Shaping a two-helix minibinder for a DJ-1/PfpI domain

The target was a DJ-1/PfpI domain-containing protein from Anaerolineae, and the sequence used may represent just one domain of it.

Target sequence: MTKSNNYIFVLWGHNFEEHIATTFITQFREAGLLVKVVGVTPGQISGAHGLILAPDLMLSRAMPLAAQAICVVIPAAGCNLTSLKNDPRLLEFFRLARSNGAKFVVGGLNEADFKHLELLSLAPEDVFIYPASDELVEFARQVVRLMVVMS

Starting design, a 65-residue minibinder: ESKKELAVEVIKGFMKNLLKTIAEAGRDAALDPSKAPLAKFIKKLITAQIKAMKKKIKEKFGVDL

The site on the target centered on a strand, V127 to I129. To one side lay a helix bearing F139, Q142, R145, L146 and V149; to the other, the G108 to N110 loop and the helical residues E111 and F114. P124, E125 and a loop around P131 lined the edges.

However believable they look, the structures and binding effects here are computed predictions, not measurements. A script chose the binder's mutations, and each variant was compared with the best design so far, the reference.

The first variant was T21V/Q49A. T21, in binder helix 1, only grazed target I129 and P131, while Q49, in helix 2, touched P124 and F128 and hydrogen-bonded to the V127 backbone. It ranked better and became the reference. V21 settled against I129 and P131, while A49 kept only P124. Replacing a hydroxyl with a methyl probably suited that nonpolar patch, though neither mutation was tested alone.

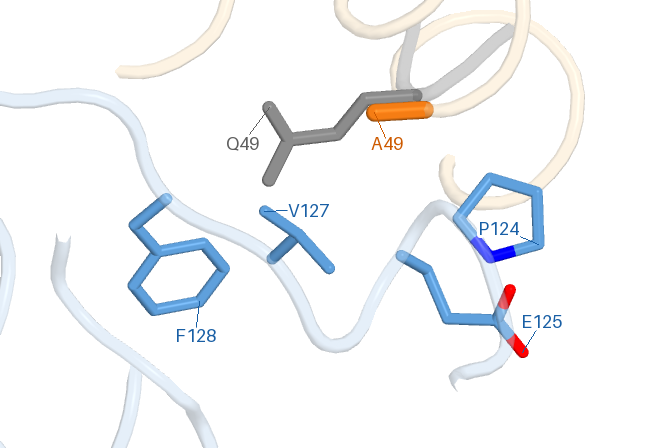
Q49A near target P124, E125, V127 and F128, with the old side chain gray, the new one orange and target residues blue. These views use one predicted model apiece and draw its polar contacts as dashes; some don't hold up in repeat predictions, and the text doesn't count them.

Next came V21M/F41M/L45K. V21 rested on target I129 and P131, F41 on N110, E111 and F114, and L45 on F114 and I129. This scored far below the reference. M21 kept its partners, but M41 lost N110, and both K45 and binder I46 lost I129. Putting a charged lysine against a hydrophobic surface is a plausible cause, with the two methionines also suspect.

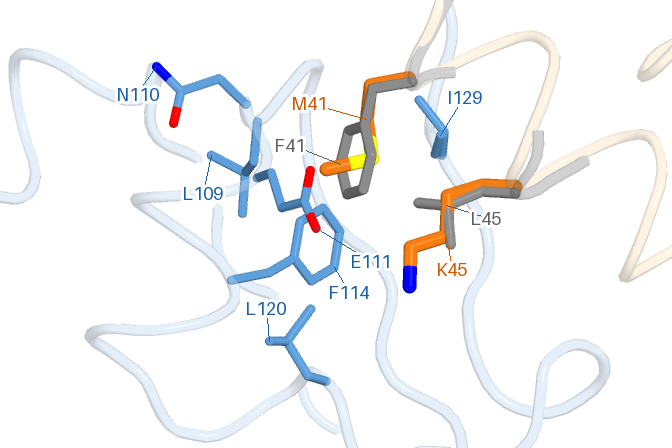
F41M and L45K with target L109, N110, E111, F114, L120 and I129.

A7V/L38Q/A52L changed three outlying positions, which touched target V149, N110 and E125, respectively. The ranking hardly moved. V7 stayed on V149, Q38 shifted to G108, and L52 added P124. Binder I11 and K60 meanwhile let go of the target's tail, so gains and losses may have canceled.

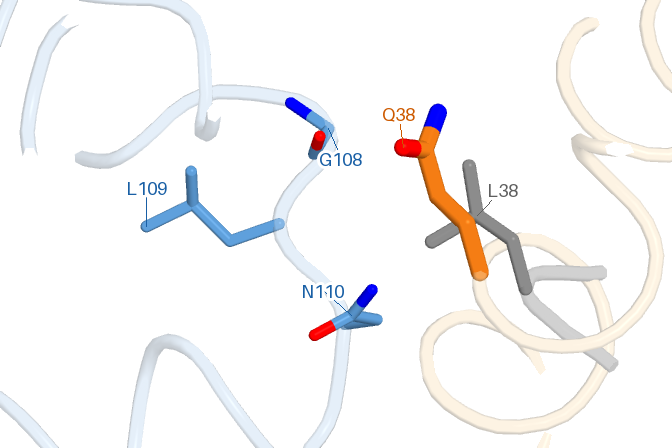
L38Q beside target G108, L109 and N110.

F41L removed the aromatic ring that lay against target N110, E111 and F114. It scored level with the reference. L41 kept E111 and F114 and traded N110 for L120, and binder L45 moved from I129 to L120. A large aliphatic side chain could apparently stand in for the ring.

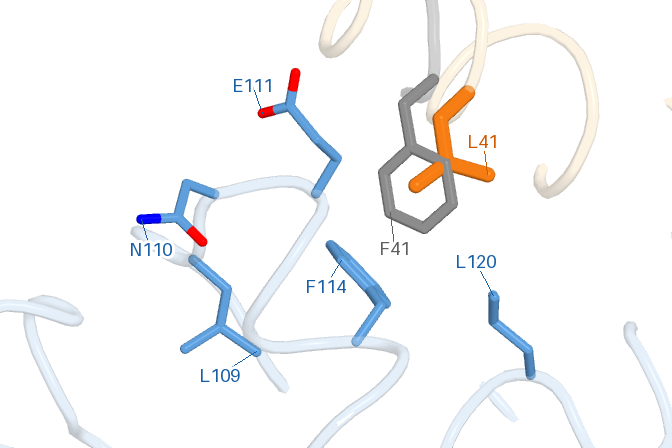
F41L among target L109, N110, E111, F114 and L120.

V10Y/A52H put rings in place of V10, which touched target R145 and V149, and A52, which touched E125. The pair ranked far worse. Both new residues kept the same partners, so the contacts offer little explanation. One or both rings may have been too bulky or awkwardly shaped for the space.

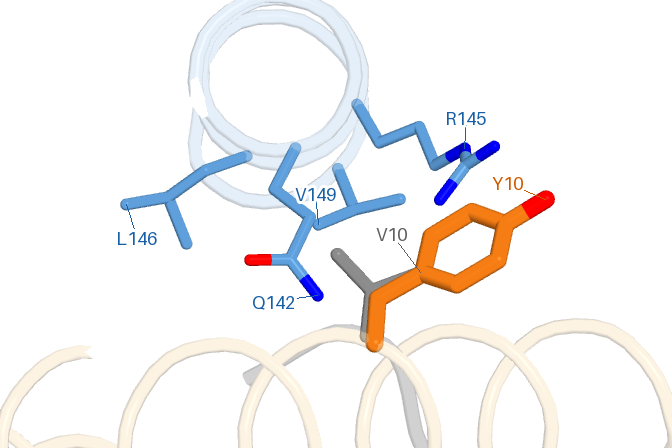
V10Y next to target Q142, R145, L146 and V149.

L6F/I11L/K20F ran along helix 1, where L6 brushed target V149, I11 met V149 and M150, and K20 just reached E135. The result was a tie. F6 made firmer contact with V149, L11 moved to L146, and F20 lay against P131 and E135. Extra hydrophobic surface at these margins seemed to buy little.

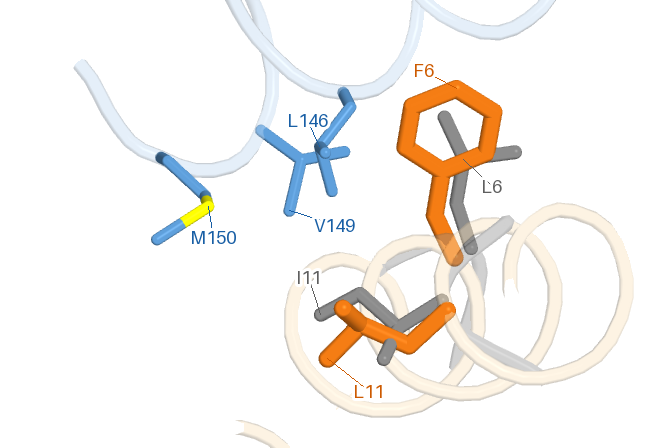
I11L and L6F facing target L146, V149 and M150.

In L18I/L45N, the old L18 sat loosely by target I129 and F139, while L45 covered F114 and I129. The variant scored far below the reference. I18 reached F139, but N45 gave up both partners for P124, and binder I46 again came off I129. As with lysine, a strongly polar group at 45 may have disturbed the packing of helix 2, although L18I could share the blame.

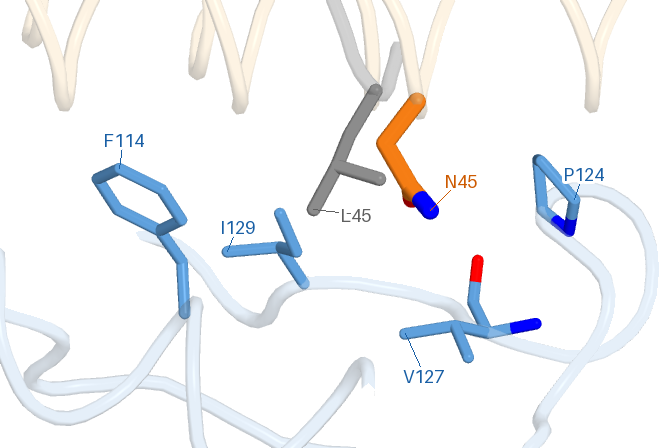
L45N with target F114, P124, V127 and I129.

F14Y added a hydroxyl to a ring surrounded by target F128, F139, Q142, V143 and L146. It ranked worse. Y14 lost F139 and V143 and found no hydrogen bond to the target. This mostly nonpolar pocket probably had neither room nor a partner for the hydroxyl.

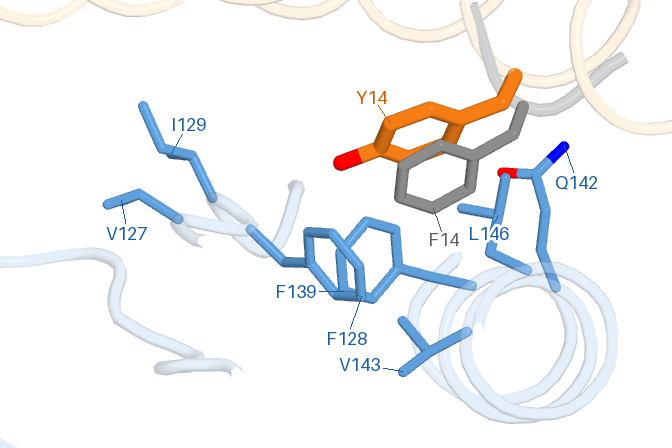
F14Y amid target V127, F128, I129, F139, Q142, V143 and L146.

I46A shortened a side chain whose one partner was target I129. It scored below the reference. A46 scarcely reached I129, and binder I11, E24 and A49 each lost a contact too. The isoleucine likely helped seat the binder on the strand.

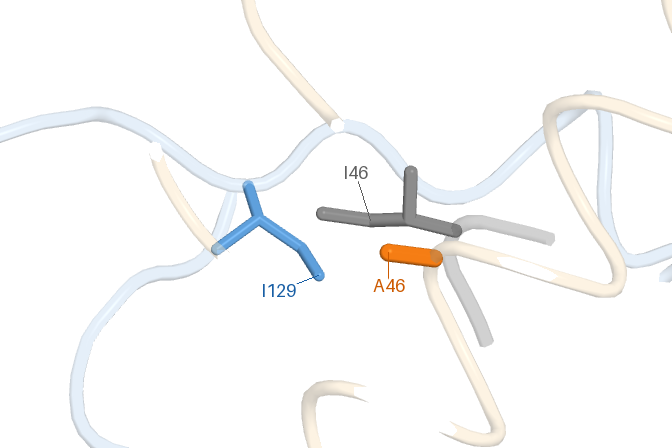
I46A opposite target I129.

F14L returned to the phenylalanine lodged among target F128, F139, Q142, V143 and L146. This variant ranked better and took over as the reference. L14 itself touched only F128, but binder N17 and L18 closed on F139, and K20 formed a salt bridge with target E135. The smaller side chain may have let helix 1 sit more comfortably, even as its early turns loosened from V149.

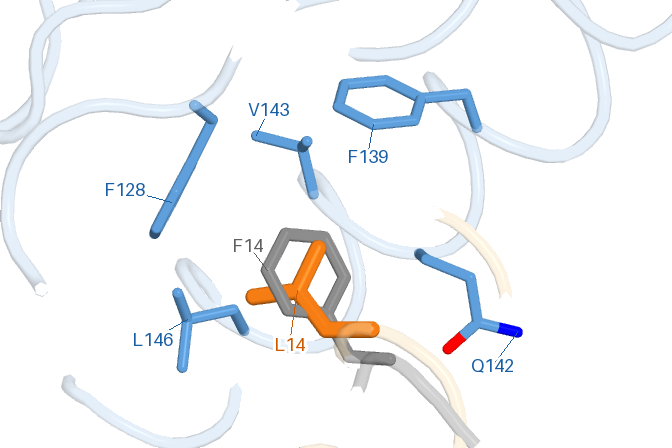
F14L with target F128, F139, Q142, V143 and L146.

N17A/L45T/A52S followed. N17 leaned on target F139, L45 on F114 and I129, and A52 on E125. The trio scored above the reference and was carried forward. A17 kept F139, T45 kept I129, and S52 gained a hydrogen bond to E125. Threonine has a methyl group to offer a nonpolar neighbor, which may be why it held I129 where lysine and asparagine had not. The credit cannot be divided among the three.

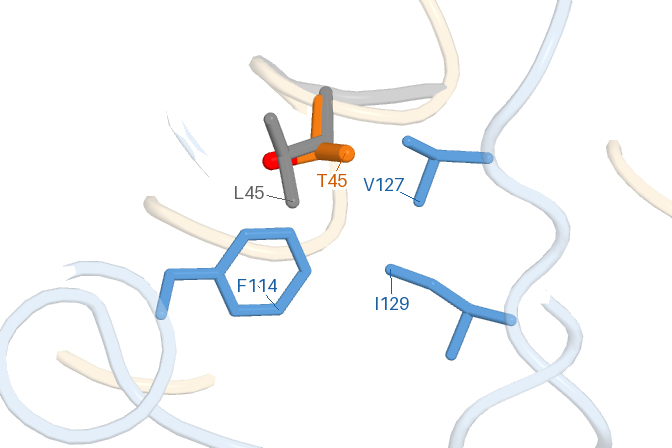
L45T near target F114, V127 and I129.

M53L replaced a methionine that rested on target F128. The ranking was essentially unchanged. L53 touched E125 instead, suggesting that this particular contact with F128 was dispensable.

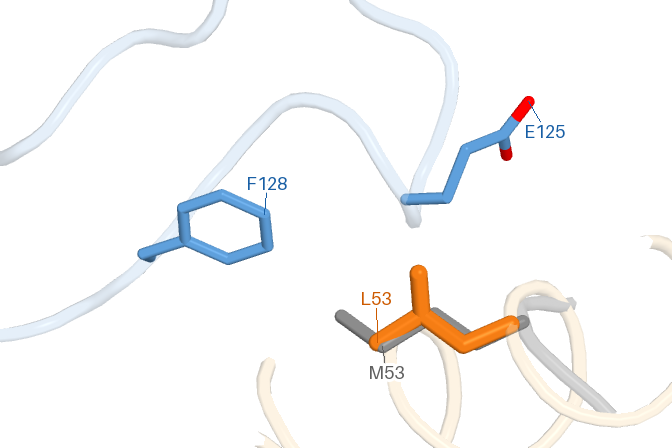
M53L beside target E125 and F128.

I46Q put an amide where isoleucine had met target I129. It ranked far worse. Q46 hydrogen-bonded to the V127 and I129 backbone and touched F128 and I129, but binder L14 lost F128, V21 lost F139 and E24 lost P131. The new bonds may have come at the price of displacing helix 1 and stripping water from the amide.

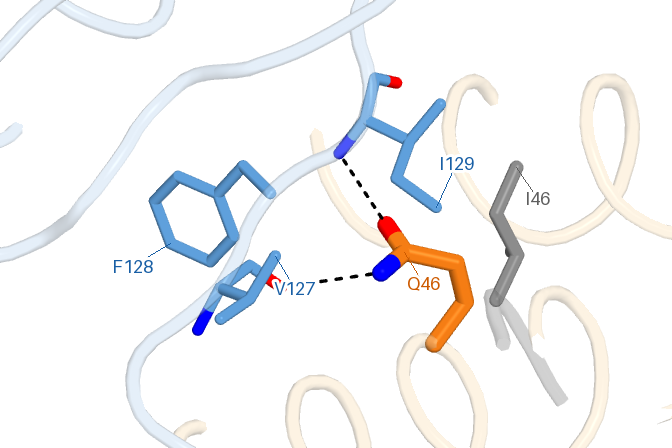
I46Q against target V127, F128 and I129.

L38R/I46Q paired the same swap at target I129 with a change to L38, which lay on G108 and N110. This time the variant scored on a par with the reference. Q46 made the same bonds, while R38 hydrogen-bonded to the backbone of target G107 and L109. Arginine thus appeared to offset the glutamine's cost, perhaps by anchoring helix 2 to the loop.

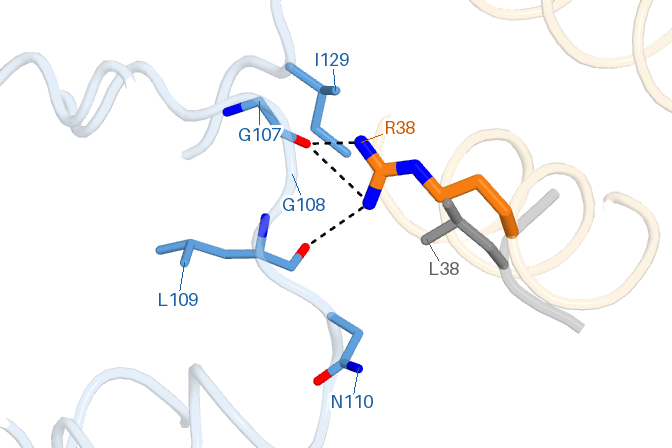
L38R with target G107, G108, L109, N110 and I129.

G26E/L38R/M53L combined G26, which had no lasting target contact, with L38 on target G108 and N110 and M53 on F128. It ranked worse. E26 stayed clear of the target, L53 added L146, and R38 touched L109 and N110 without the backbone bonds. Binder S52 also lost its bond to E125. The arginine's benefit may depend on its surroundings, though G26E was never tested separately.

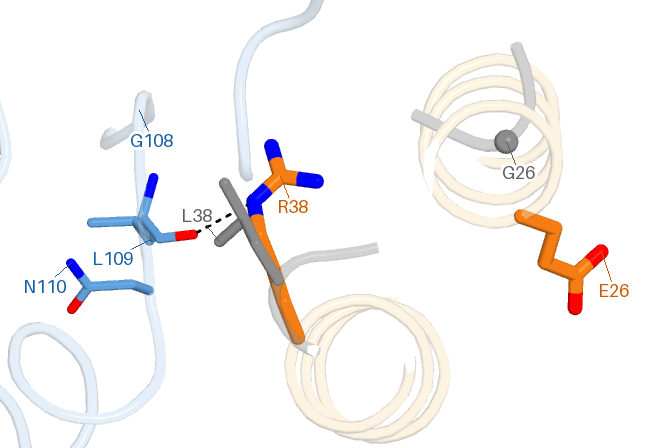
L38R and G26E, with target G108, L109 and N110.

K60R altered a lysine that by now had no steady hold on the target. It made no real difference to the ranking. R60 found no partner either, as might be expected for a like-for-like swap away from the interface.

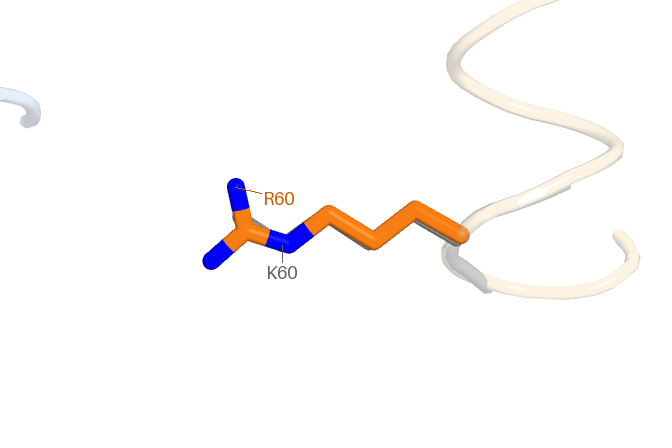
K60R, with no target residue near enough to draw.

F41V shrank the residue spanning target N110, E111 and F114. It scored below the reference. V41 reached only F114, and binder S52 and K56 lost contacts with E125. Since leucine had been tolerated in an earlier reference, valine was probably too short, and its branching near the backbone also suits a helix less well.

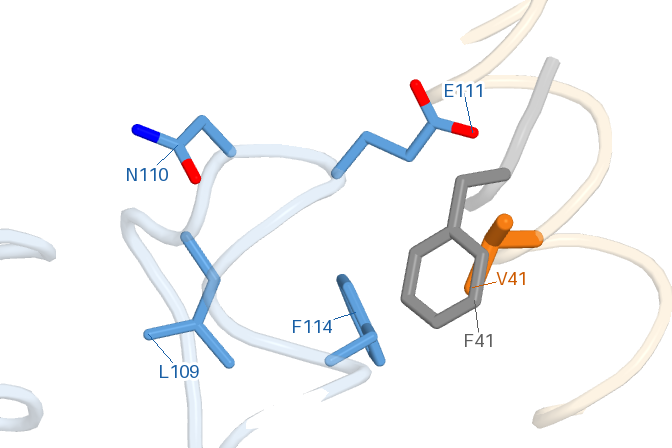
F41V with target L109, N110, E111 and F114.

In V10A/L14M/L19R, V10 touched target R145, L146 and V149, L14 touched F128, and L19 had no regular partner. The variant ranked about even with the reference. A10 kept all three neighbors, M14 traded F128 for F139, Q142, V143 and L146, and R19 remained uninvolved. A flexible methionine seemed able to fit the pocket, though its wider reach brought no net gain in this combination.

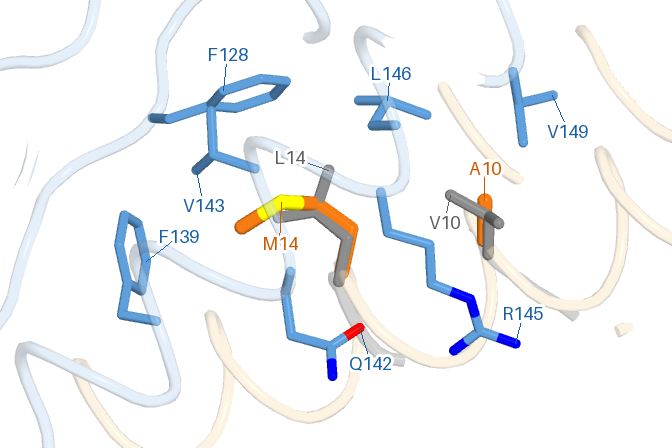
L14M and V10A facing target F128, F139, Q142, V143, R145, L146 and V149.

The best design overall carried F14L/N17A/T21V/L45T/Q49A/A52S. It ranked far better than the start, and its interface was predicted with confidence.

Final design: ESKKELAVEVIKGLMKALLKVIAEAGRDAALDPSKAPLAKFIKKTITAAIKSMKKKIKEKFGVDL

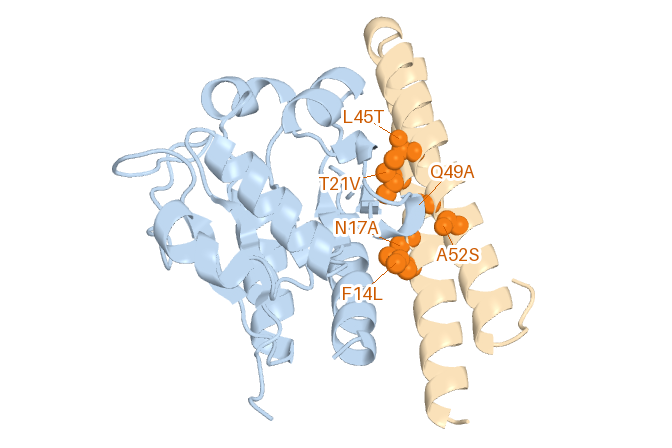
The final complex, with the target pale blue, the binder pale orange and the side chains changed from the start as orange spheres.

For this target, the predictions favor a compact, largely nonpolar face over F128, I129 and F139. On binder helix 1, that means a medium aliphatic residue at 14, preferably leucine, supported by A17, L18 and V21, with valine or alanine at 10. On helix 2, they favor a large hydrophobe at 41 against target F114, and I42, T45 and I46 gathered around target I129. In the final model, polar contacts ring this core: binder K20 with target E135, E24 with A132 and S133, and S52 and K56 with E125.

The predictions argue against tyrosine at 14, valine at 41, alanine at 46, and glutamine at 46 without a compensating change such as L38R. Lysine or asparagine at 45 and the V10Y/A52H pair also look risky, although that evidence comes from combined mutations. Throughout, a comfortable fit around the target's strand seemed to matter more to predicted binding than added bulk or added hydrogen bonds.